Substitutions in a nanobody against a bacterial DUF3601 domain-containing protein

The target is a DUF3601 domain-containing protein from bacteria.

Target sequence: MSRFEVGKCYRVKKSFTALRDKFETGELLTYKESAYSRYDGITGHIFRDETPSTRVWDIYDGDTPDFGDLFEEVR

Starting nanobody, numbered sequentially along the chain: DVQLVESGGGVVQPGGSLRLSCVASGYTFNIVAMGWYRQAPGKEREKVAHIIERRPIEYADSAKGRFTISRDESKNTVYLQMNSLRPEDTAAYYCRALDVLVFQDYWGQGTLVTVSS

A model of the two together, with the target as the first chain:
């Protein structure tokens, strides 16, 4: 899973912490969009949880997280 | 809502020094990056120096060795110490911050620095 699709639901496979948000194993999140800050070299992957609240997974340029280790698509 | 207010600009002779300050106020919990950018007339805005959580401080090549960015213990104020100023440093200097909850930039109104004989 190297990219997210708008409106698709994903399950968190293992817990991790972004800069401000936490993601816990088993949580269901709907992907909304991604944004990029060229000034900071950060990509934000933006999700909605079930409450619904916004969750942001921020990734610095140069980091190479394995998306498939962290998320799985739910059908 | 976040507001950024710069201060410390002015007119100085070549070789002189200035210290710029930027105070962030409002809902600052999600601010993870703050930095200084400048824009000379007719030119594009460019990075000068920038602090971001969990990463090394970055300087533009033109600033290295002459400018120092720092942040106070509250993390709401960022400074730019500018030494050995040159005429090409003349520009409006802007403070910028990134809020990662909404992925939005905030900019101050700028403070003018003029380096002239």
């Amino acid at each position: 899973m190297s990219r997210f699709e708008v409106g698709k639901c994903y399950r968190v496979k293992k817990s991790f912490t972004a800069l401000r948000d936490k993601f816990e194993t088993g949580e269901l999140l709907t992907y909304k969009e991604s944004a990029y800050s060229r000034y900071d070299g950060i990509t934000g992957h933006i999700f909605r949880d079930e409450t619904p609240s916004t969750r942001v997974w921020d990734i610095y340029d140069g980091d190479t997280p394995d998306f498939g280790d962290l998320f799985e698509e739910v059908r | 809502d976040v507001q950024l207010v710069e201060s410390g600009g002015g007119v100085v002779q070549p070789g002189g020094s200035l210290r710029l300050s930027c105070v962030a106020s409002g809902y600052t919990f999600n601010i993870v990056a703050m930095g200084w950018y400048r824009q000379a007339p007719g030119k594009e805005r460019e990075k000068v120096a920038h602090i971001i959580e969990r990463r090394p401080i970055e300087y533009a090549d033109s600033a290295k060795g002459r400018f120092t960015i720092s942040r106070d213990e509250s993390k709401n104020t960022v400074y730019l110490q500018m030494n050995s100023l040159r005429p090409e440093d003349t520009a409006a200097y802007y403070c910028r911050a990134l809020d990662v909850l909404v992925f939005q930039d905030y900019w101050g109104q700028g403070t003018l620095v003029t380096v002239s004989s």

Every structure here, and every gain, loss or lack of change in binding, is a computational estimate rather than a measurement.

Trial 1 changes the binder's phenylalanine 29 to leucine in CDR1 and arginine 96 to methionine in CDR3. Phe29 packs against the target's Arg20 and hydrogen-bonds to it through its backbone, while Arg96 hydrogen-bonds to the target's Ser37, rests on Tyr39 and forms a salt bridge with Asp40. The pair is predicted to diminish affinity. The variant has no reliable modelled placement. Methionine cannot replace arginine's polar bonds, a plausible cost, but Leu29 may contribute too. The starting design remains the parent.

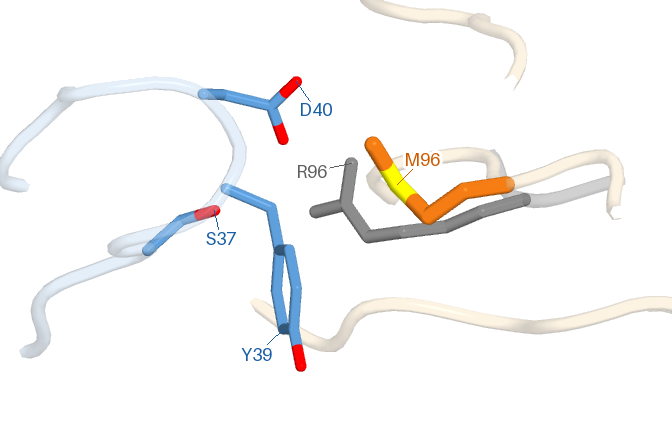
Arginine 96 to methionine near the target's Ser37, Tyr39 and Asp40, with the old side chain gray, the new one orange and target residues blue. Throughout, dashed lines are the polar contacts of just the one model drawn; only those that persist from model to model count as bonds in the text.

Trial 2 changes arginine 54 to glycine in CDR2, where the arginine lies against the target's Leu19. Following this substitution, the binder is expected to bind about as tightly as the parent. Gly54 makes no lasting contact, which suggests that the arginine's packing adds little. The parent is kept.

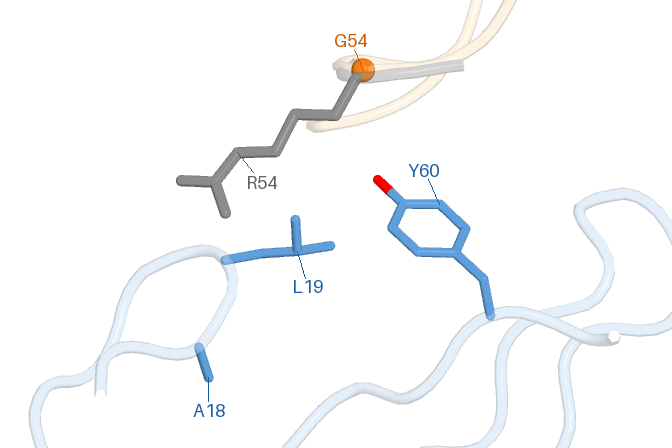
Arginine 54 to glycine, with the target's Ala18, Leu19 and Tyr60.

Trial 3 changes valine 100 to isoleucine in CDR3. The valine packs against the target's Arg20. With isoleucine, the predicted association improves. Ile100 keeps that contact and also reaches the target's Asp58, so in this parent the extra carbon probably fills a little more of the interface. This variant becomes the parent.

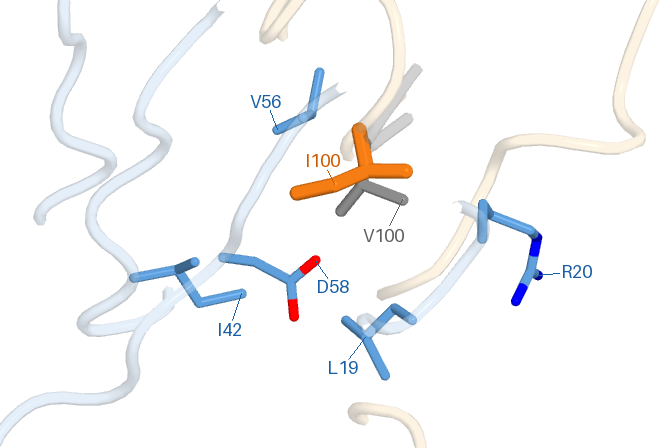
Valine 100 to isoleucine, with the target's Leu19, Arg20, Ile42, Val56 and Asp58.

Trial 4 changes glutamate 53 to alanine in CDR2 and isoleucine 100 to proline. Glu53 forms a salt bridge with the target's Arg20 and a backbone hydrogen bond to Tyr60, and Ile100 touches the target's Arg20 and Asp58. Together the substitutions sharply diminish predicted affinity. No dependable pose emerges. Alanine removes a charge partner for Arg20 and proline may distort CDR3, but their effects cannot be separated. Both are dropped.

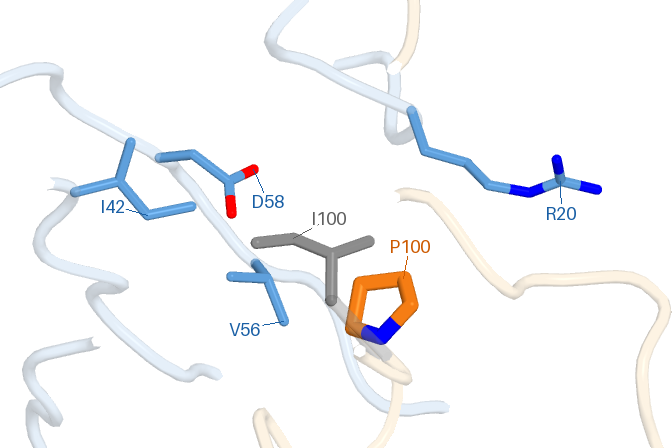
Isoleucine 100 to proline, with the target's Arg20, Ile42, Val56 and Asp58.

Trial 5 changes arginine 55 to tyrosine in CDR2 and phenylalanine 103 to alanine in CDR3. Arg55 lies on the target's Tyr60 and pairs with Asp63. Phe103 covers a strand surface formed by the target's Ala35, Tyr36, Ser37, Ile42, Thr43 and Gly44. Following these changes, the binder is expected to bind far less tightly. Its position on the target becomes uncertain. Losing such a broadly packed ring is a likely cause, although Tyr55 is not tested alone. The parent stands.

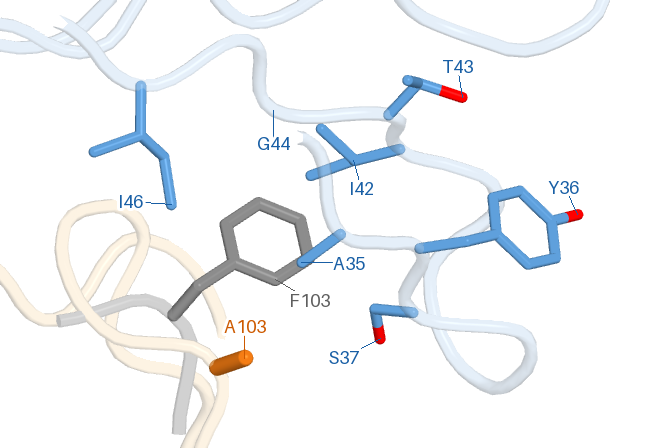
Phenylalanine 103 to alanine, with the variant laid onto the earlier pose beside the target's Ala35, Tyr36, Ser37, Ile42, Thr43, Gly44 and Ile46.

Trial 6 changes leucine 101 to phenylalanine and phenylalanine 103 to tyrosine, both in CDR3. Leu101 touches the target's Thr54, and Phe103 sits on the strand surface just described. With these substitutions, the modelled association deteriorates greatly. Phe101 only grazes Thr54. Tyr103 hydrogen-bonds to the target's Asp58 and Gly44 backbone but leaves Tyr36. The binder's Ile100 gains the target's Leu19, while both it and Phe29 stop packing on Arg20. The added hydroxyl or the bulkier residue 101 may shift the loop at a cost the new bonds do not repay. Neither is retained.

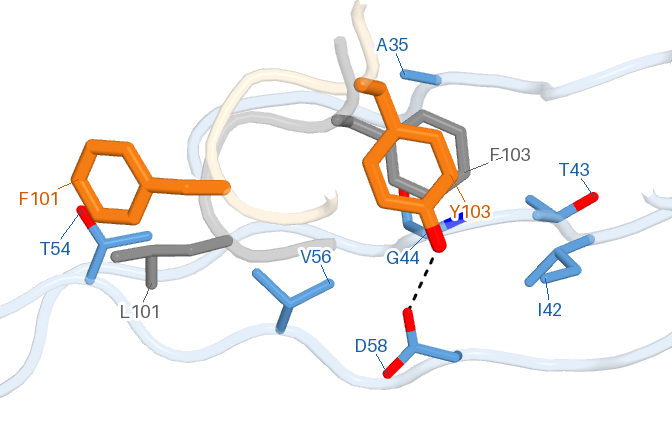
Phenylalanine 103 to tyrosine and leucine 101 to phenylalanine, with the target's Ala35, Ile42, Thr43, Gly44, Thr54, Val56 and Asp58.

Trial 7 changes only glutamate 53 to tyrosine, at the position that bonds to the target's Arg20 and Tyr60. The substitution is predicted to diminish affinity. Tyr53 loses both bonds and merely brushes the target's Leu19, and the binder's Phe29 and Val32 lose their hold on Arg20. The negative charge probably keeps that arginine positioned against CDR1, which would also fit the alanine result in trial 4. Glu53 stays.

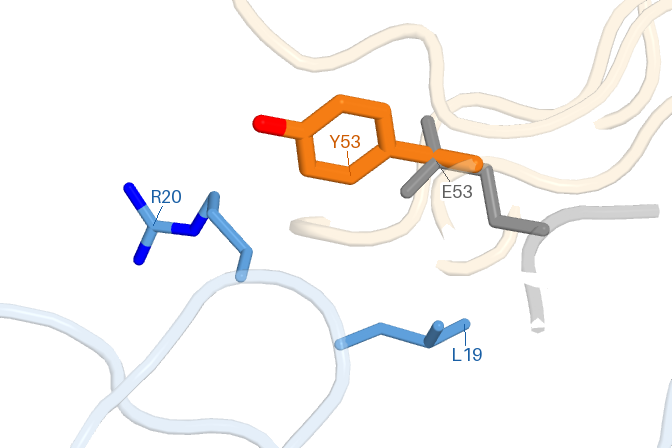
Glutamate 53 to tyrosine, with the target's Leu19 and Arg20.

Trial 8 changes arginine 54 to glycine again, now in the Ile100 parent, where the arginine still touches the target's Leu19. Following the change, the binder is expected to bind about as tightly as before. Glycine again has no persistent partner, supporting the inference that this side chain is dispensable. The parent is unchanged.

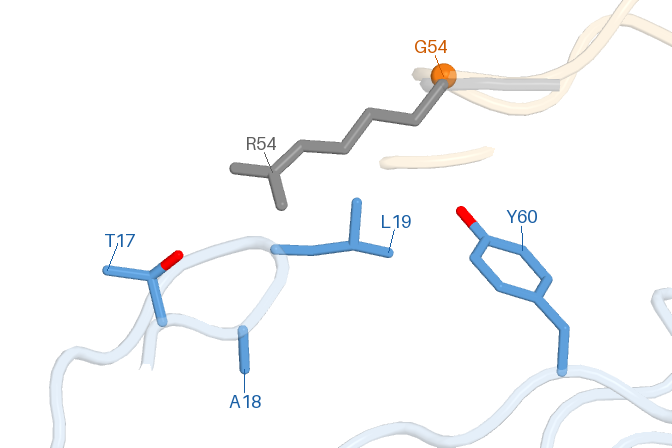
Arginine 54 to glycine, with the target's Thr17, Ala18, Leu19 and Tyr60.

Trial 9 changes leucine 98 to phenylalanine in CDR3. The leucine packs against the target's Ser37 and Asp40. With phenylalanine, the computed association improves. Phe98 has the same partners, and the binder's Ile100 now also meets the target's Ile42. The broad ring may cover this surface more fully, apparently outweighing a potentially repulsive approach of the binder's Asp105 to the target's Asp40. This variant becomes the parent.

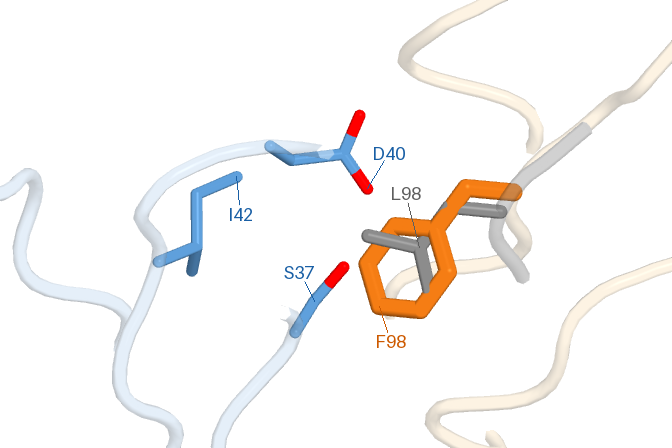
Leucine 98 to phenylalanine, with the target's Ser37, Asp40 and Ile42.

Trial 10 changes isoleucine 52 to leucine in CDR2. Ile52 contacts the target's Asp40, Ile42 and Tyr60. The substitution leaves predicted affinity essentially intact. Leu52 keeps Ile42 and Tyr60 but lets go of Asp40, so hydrophobic bulk appears to matter more here than exact branching. The parent keeps Ile52.

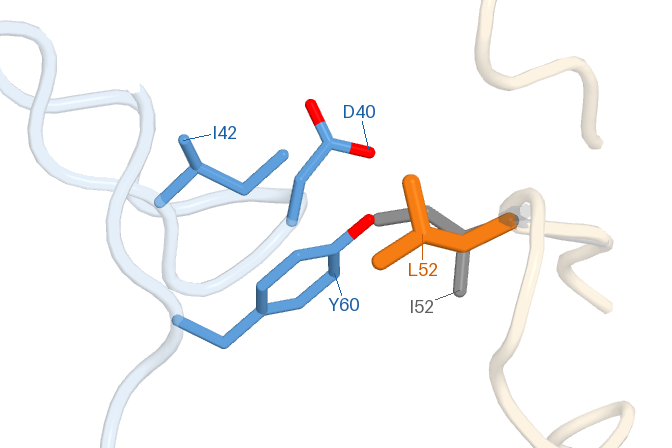
Isoleucine 52 to leucine, with the target's Asp40, Ile42 and Tyr60.

Trial 11 changes valine 32 to threonine in CDR1, where the valine packs against the target's Leu19 and Arg20. Following this substitution, the binder is expected to bind less tightly. Thr32 touches the same residues, but its surroundings rearrange. The binder's Glu53 and Ile100 gain contact with the target's Leu19, and Leu101 with Thr54. Meanwhile the binder's Phe29 stops packing on Arg20, Ile52 leaves Ile42, and Glu53 loses its bond to Tyr60. A hydroxyl in place of a methyl probably suits the nonpolar Leu19 poorly. Val32 stays.

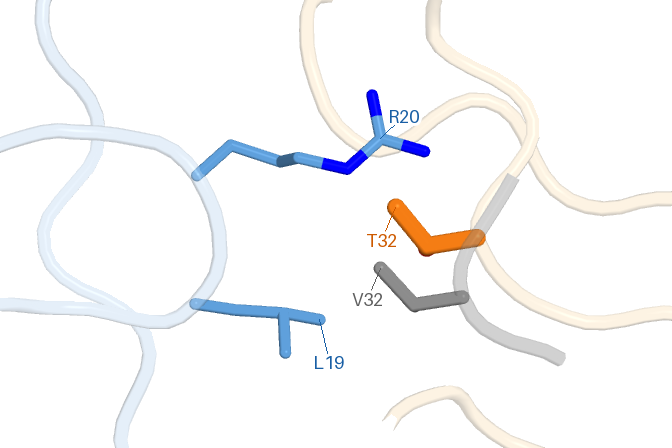
Valine 32 to threonine, with the target's Leu19 and Arg20.

Trial 12 changes arginine 55 to lysine and isoleucine 100 back to valine. Arg55 touches the target's Tyr60 and pairs with Asp63, and Ile100 touches the target's Arg20, Ile42 and Asp58. With both substitutions, the predicted association improves. Lys55 stays on Tyr60 without the salt bridge, Val100 keeps Arg20 and Asp58 but not Ile42, and the binder's Leu101 gains the target's Arg20 and Val56. With Phe98 present, the smaller valine may let CDR3 settle better, though the gain could equally come from lysine. Both are carried into the new parent.

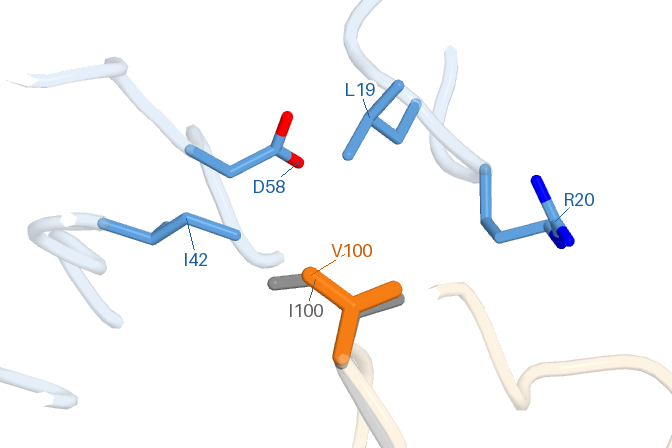
Isoleucine 100 to valine, with the target's Leu19, Arg20, Ile42 and Asp58.

Trial 13 changes isoleucine 52 to leucine in this parent, where Ile52 still meets the target's Asp40, Ile42 and Tyr60. The substitution leaves computed affinity about the same. This time leucine keeps Asp40 and gives up Ile42. Tyr60 is its constant partner and may be the more important one. The parent stands.

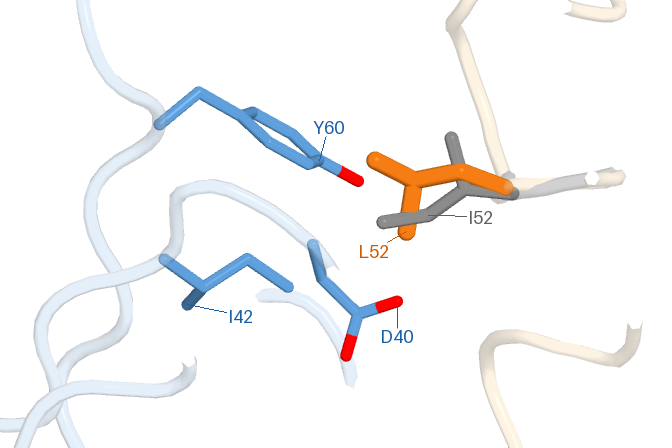
Isoleucine 52 to leucine, with the target's Asp40, Ile42 and Tyr60.

Trial 14 changes isoleucine 31 to aspartate in CDR1 and phenylalanine 103 to leucine. The backbone of Ile31 hydrogen-bonds to the target's Arg20, and Phe103 covers its strand patch, which now includes the target's Val56. Following these changes, the binder is expected to bind much less tightly. The complex cannot be modelled with confidence. Leucine may be too small to replace the flat ring, but the new charge at 31 could also be responsible. Both are dropped.

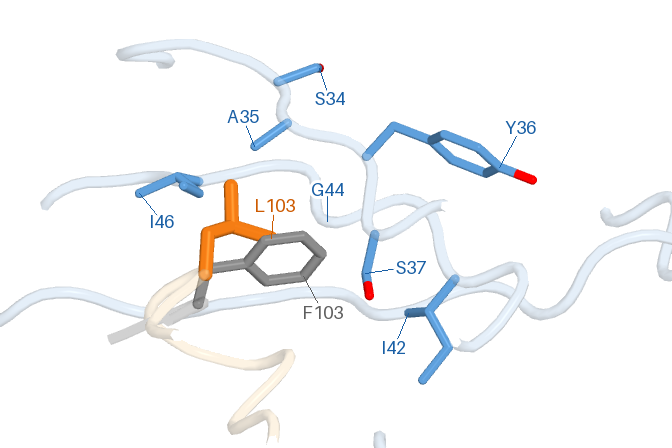
Phenylalanine 103 to leucine, with the variant laid onto the earlier pose beside the target's Ser34, Ala35, Tyr36, Ser37, Ile42, Gly44 and Ile46.

Trial 15 changes valine 32 to asparagine. In this parent the valine rests on the target's Leu19. With asparagine, the modelled association deteriorates sharply. Asn32 only skims the target's Leu19, Arg20, Ile42 and Tyr60. The binder's framework Lys47 loses its hydrogen bond to the target's Tyr39 backbone, Ile52 leaves Ile42, and Val100 leaves Arg20. As with threonine, a polar group seems ill suited to this hydrophobic spot. The parent is kept.

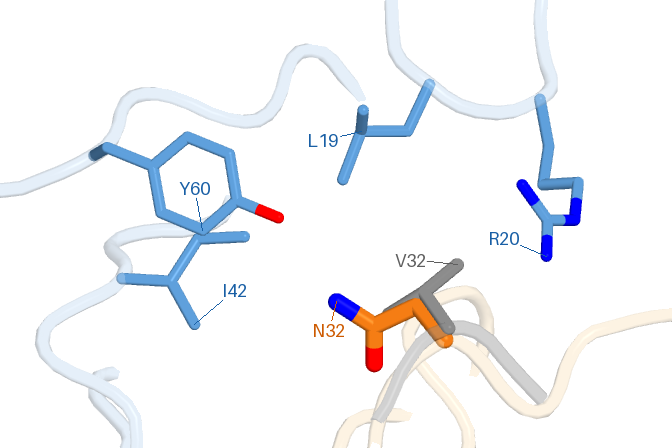
Valine 32 to asparagine, with the target's Leu19, Arg20, Ile42 and Tyr60.

Trial 16 changes valine 32 to tryptophan and isoleucine 52 to histidine. Val32 touches the target's Leu19, and Ile52 the target's Asp40, Ile42 and Tyr60. The pair is predicted to diminish affinity greatly. No trustworthy arrangement is found. Tryptophan may overfill the space and histidine may be too polar, and either could account for the result. Neither is carried forward.

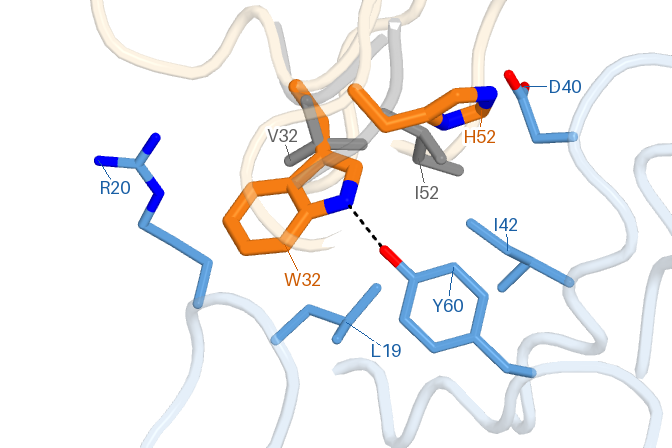
Isoleucine 52 to histidine and valine 32 to tryptophan, with the target's Leu19, Arg20, Asp40, Ile42 and Tyr60.

Trial 17 changes alanine 33 to lysine in CDR1, where the alanine makes only glancing contact with the target's Asp40. Following this substitution, the binder is expected to bind far less tightly. Lys33 forms a salt bridge with Asp40 and packs against the target's Leu19, while the binder's Val32 gains Arg20 and Leu101 gains Thr54. However, the binder's Phe29 stops packing on Arg20, and the hydrogen bonds from Ile31 to Arg20 and from Lys47 to Tyr39 disappear. The long side chain probably wedges the partners out of their former fit. Ala33 stays.

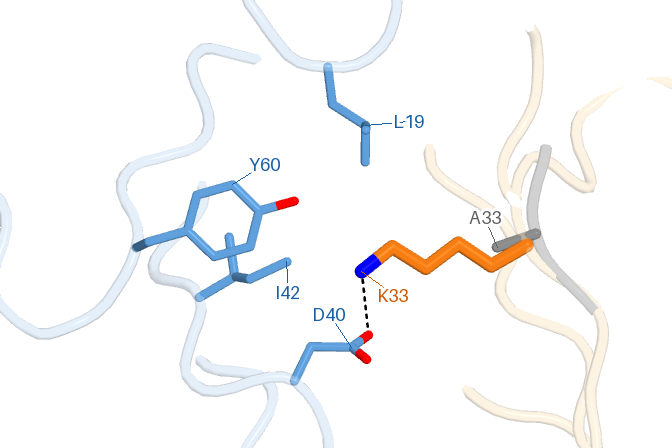
Alanine 33 to lysine, with the old binder laid onto the new pose beside the target's Leu19, Asp40, Ile42 and Tyr60.

The best design is the parent from trial 12, which differs from the start by arginine 55 to lysine and leucine 98 to phenylalanine, with position 100 back at valine. It is predicted to bind far better than the starting nanobody, and its interface is modelled with confidence.

Final sequence: DVQLVESGGGVVQPGGSLRLSCVASGYTFNIVAMGWYRQAPGKEREKVAHIIERKPIEYADSAKGRFTISRDESKNTVYLQMNSLRPEDTAAYYCRAFDVLVFQDYWGQGTLVTVSS

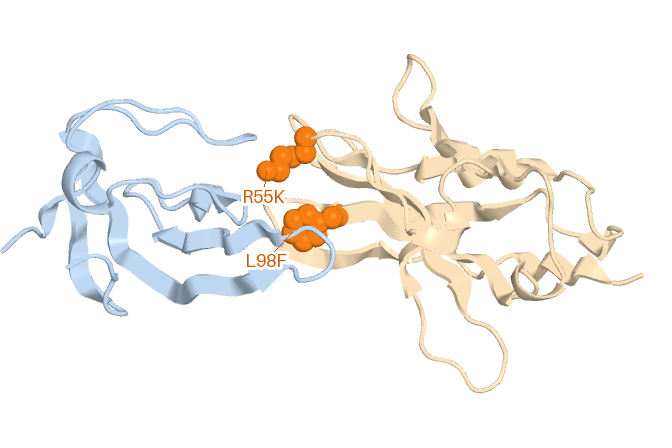
The whole final complex, with the target pale blue, the binder pale orange and side chains that differ from the start as orange spheres.

The predictions favor a binder that lays aromatic CDR3 side chains on the target's strands. Phe98 suits the target's Ser37 and Asp40, and Phe103 covers the patch around Ala35 and Gly44. Every replacement of Phe103 fares much worse, though always alongside another substitution. At the target's Leu19 and Arg20 loop, the predictions favor a compact nonpolar residue at binder position 32, a negative charge at 53, and valine or isoleucine at 100, with Phe29, the Ile31 backbone and Leu101 also holding Arg20.

Around the target's Tyr39 and Asp40, the best design keeps polar bonds from the binder's Lys47, His50 and Arg96, and packing from framework Tyr37 and Trp107, although none is tested alone. Against the target's Tyr60, binder position 52 accepts isoleucine or leucine, and lysine serves at 55 without a salt bridge. Position 54 needs no side chain. The predictions argue against polar residues at 32, a long side chain at 33 and loss of the charge at 53, and more generally against new hydrogen bonds or salt bridges that come at the expense of the fit around the target's Arg20.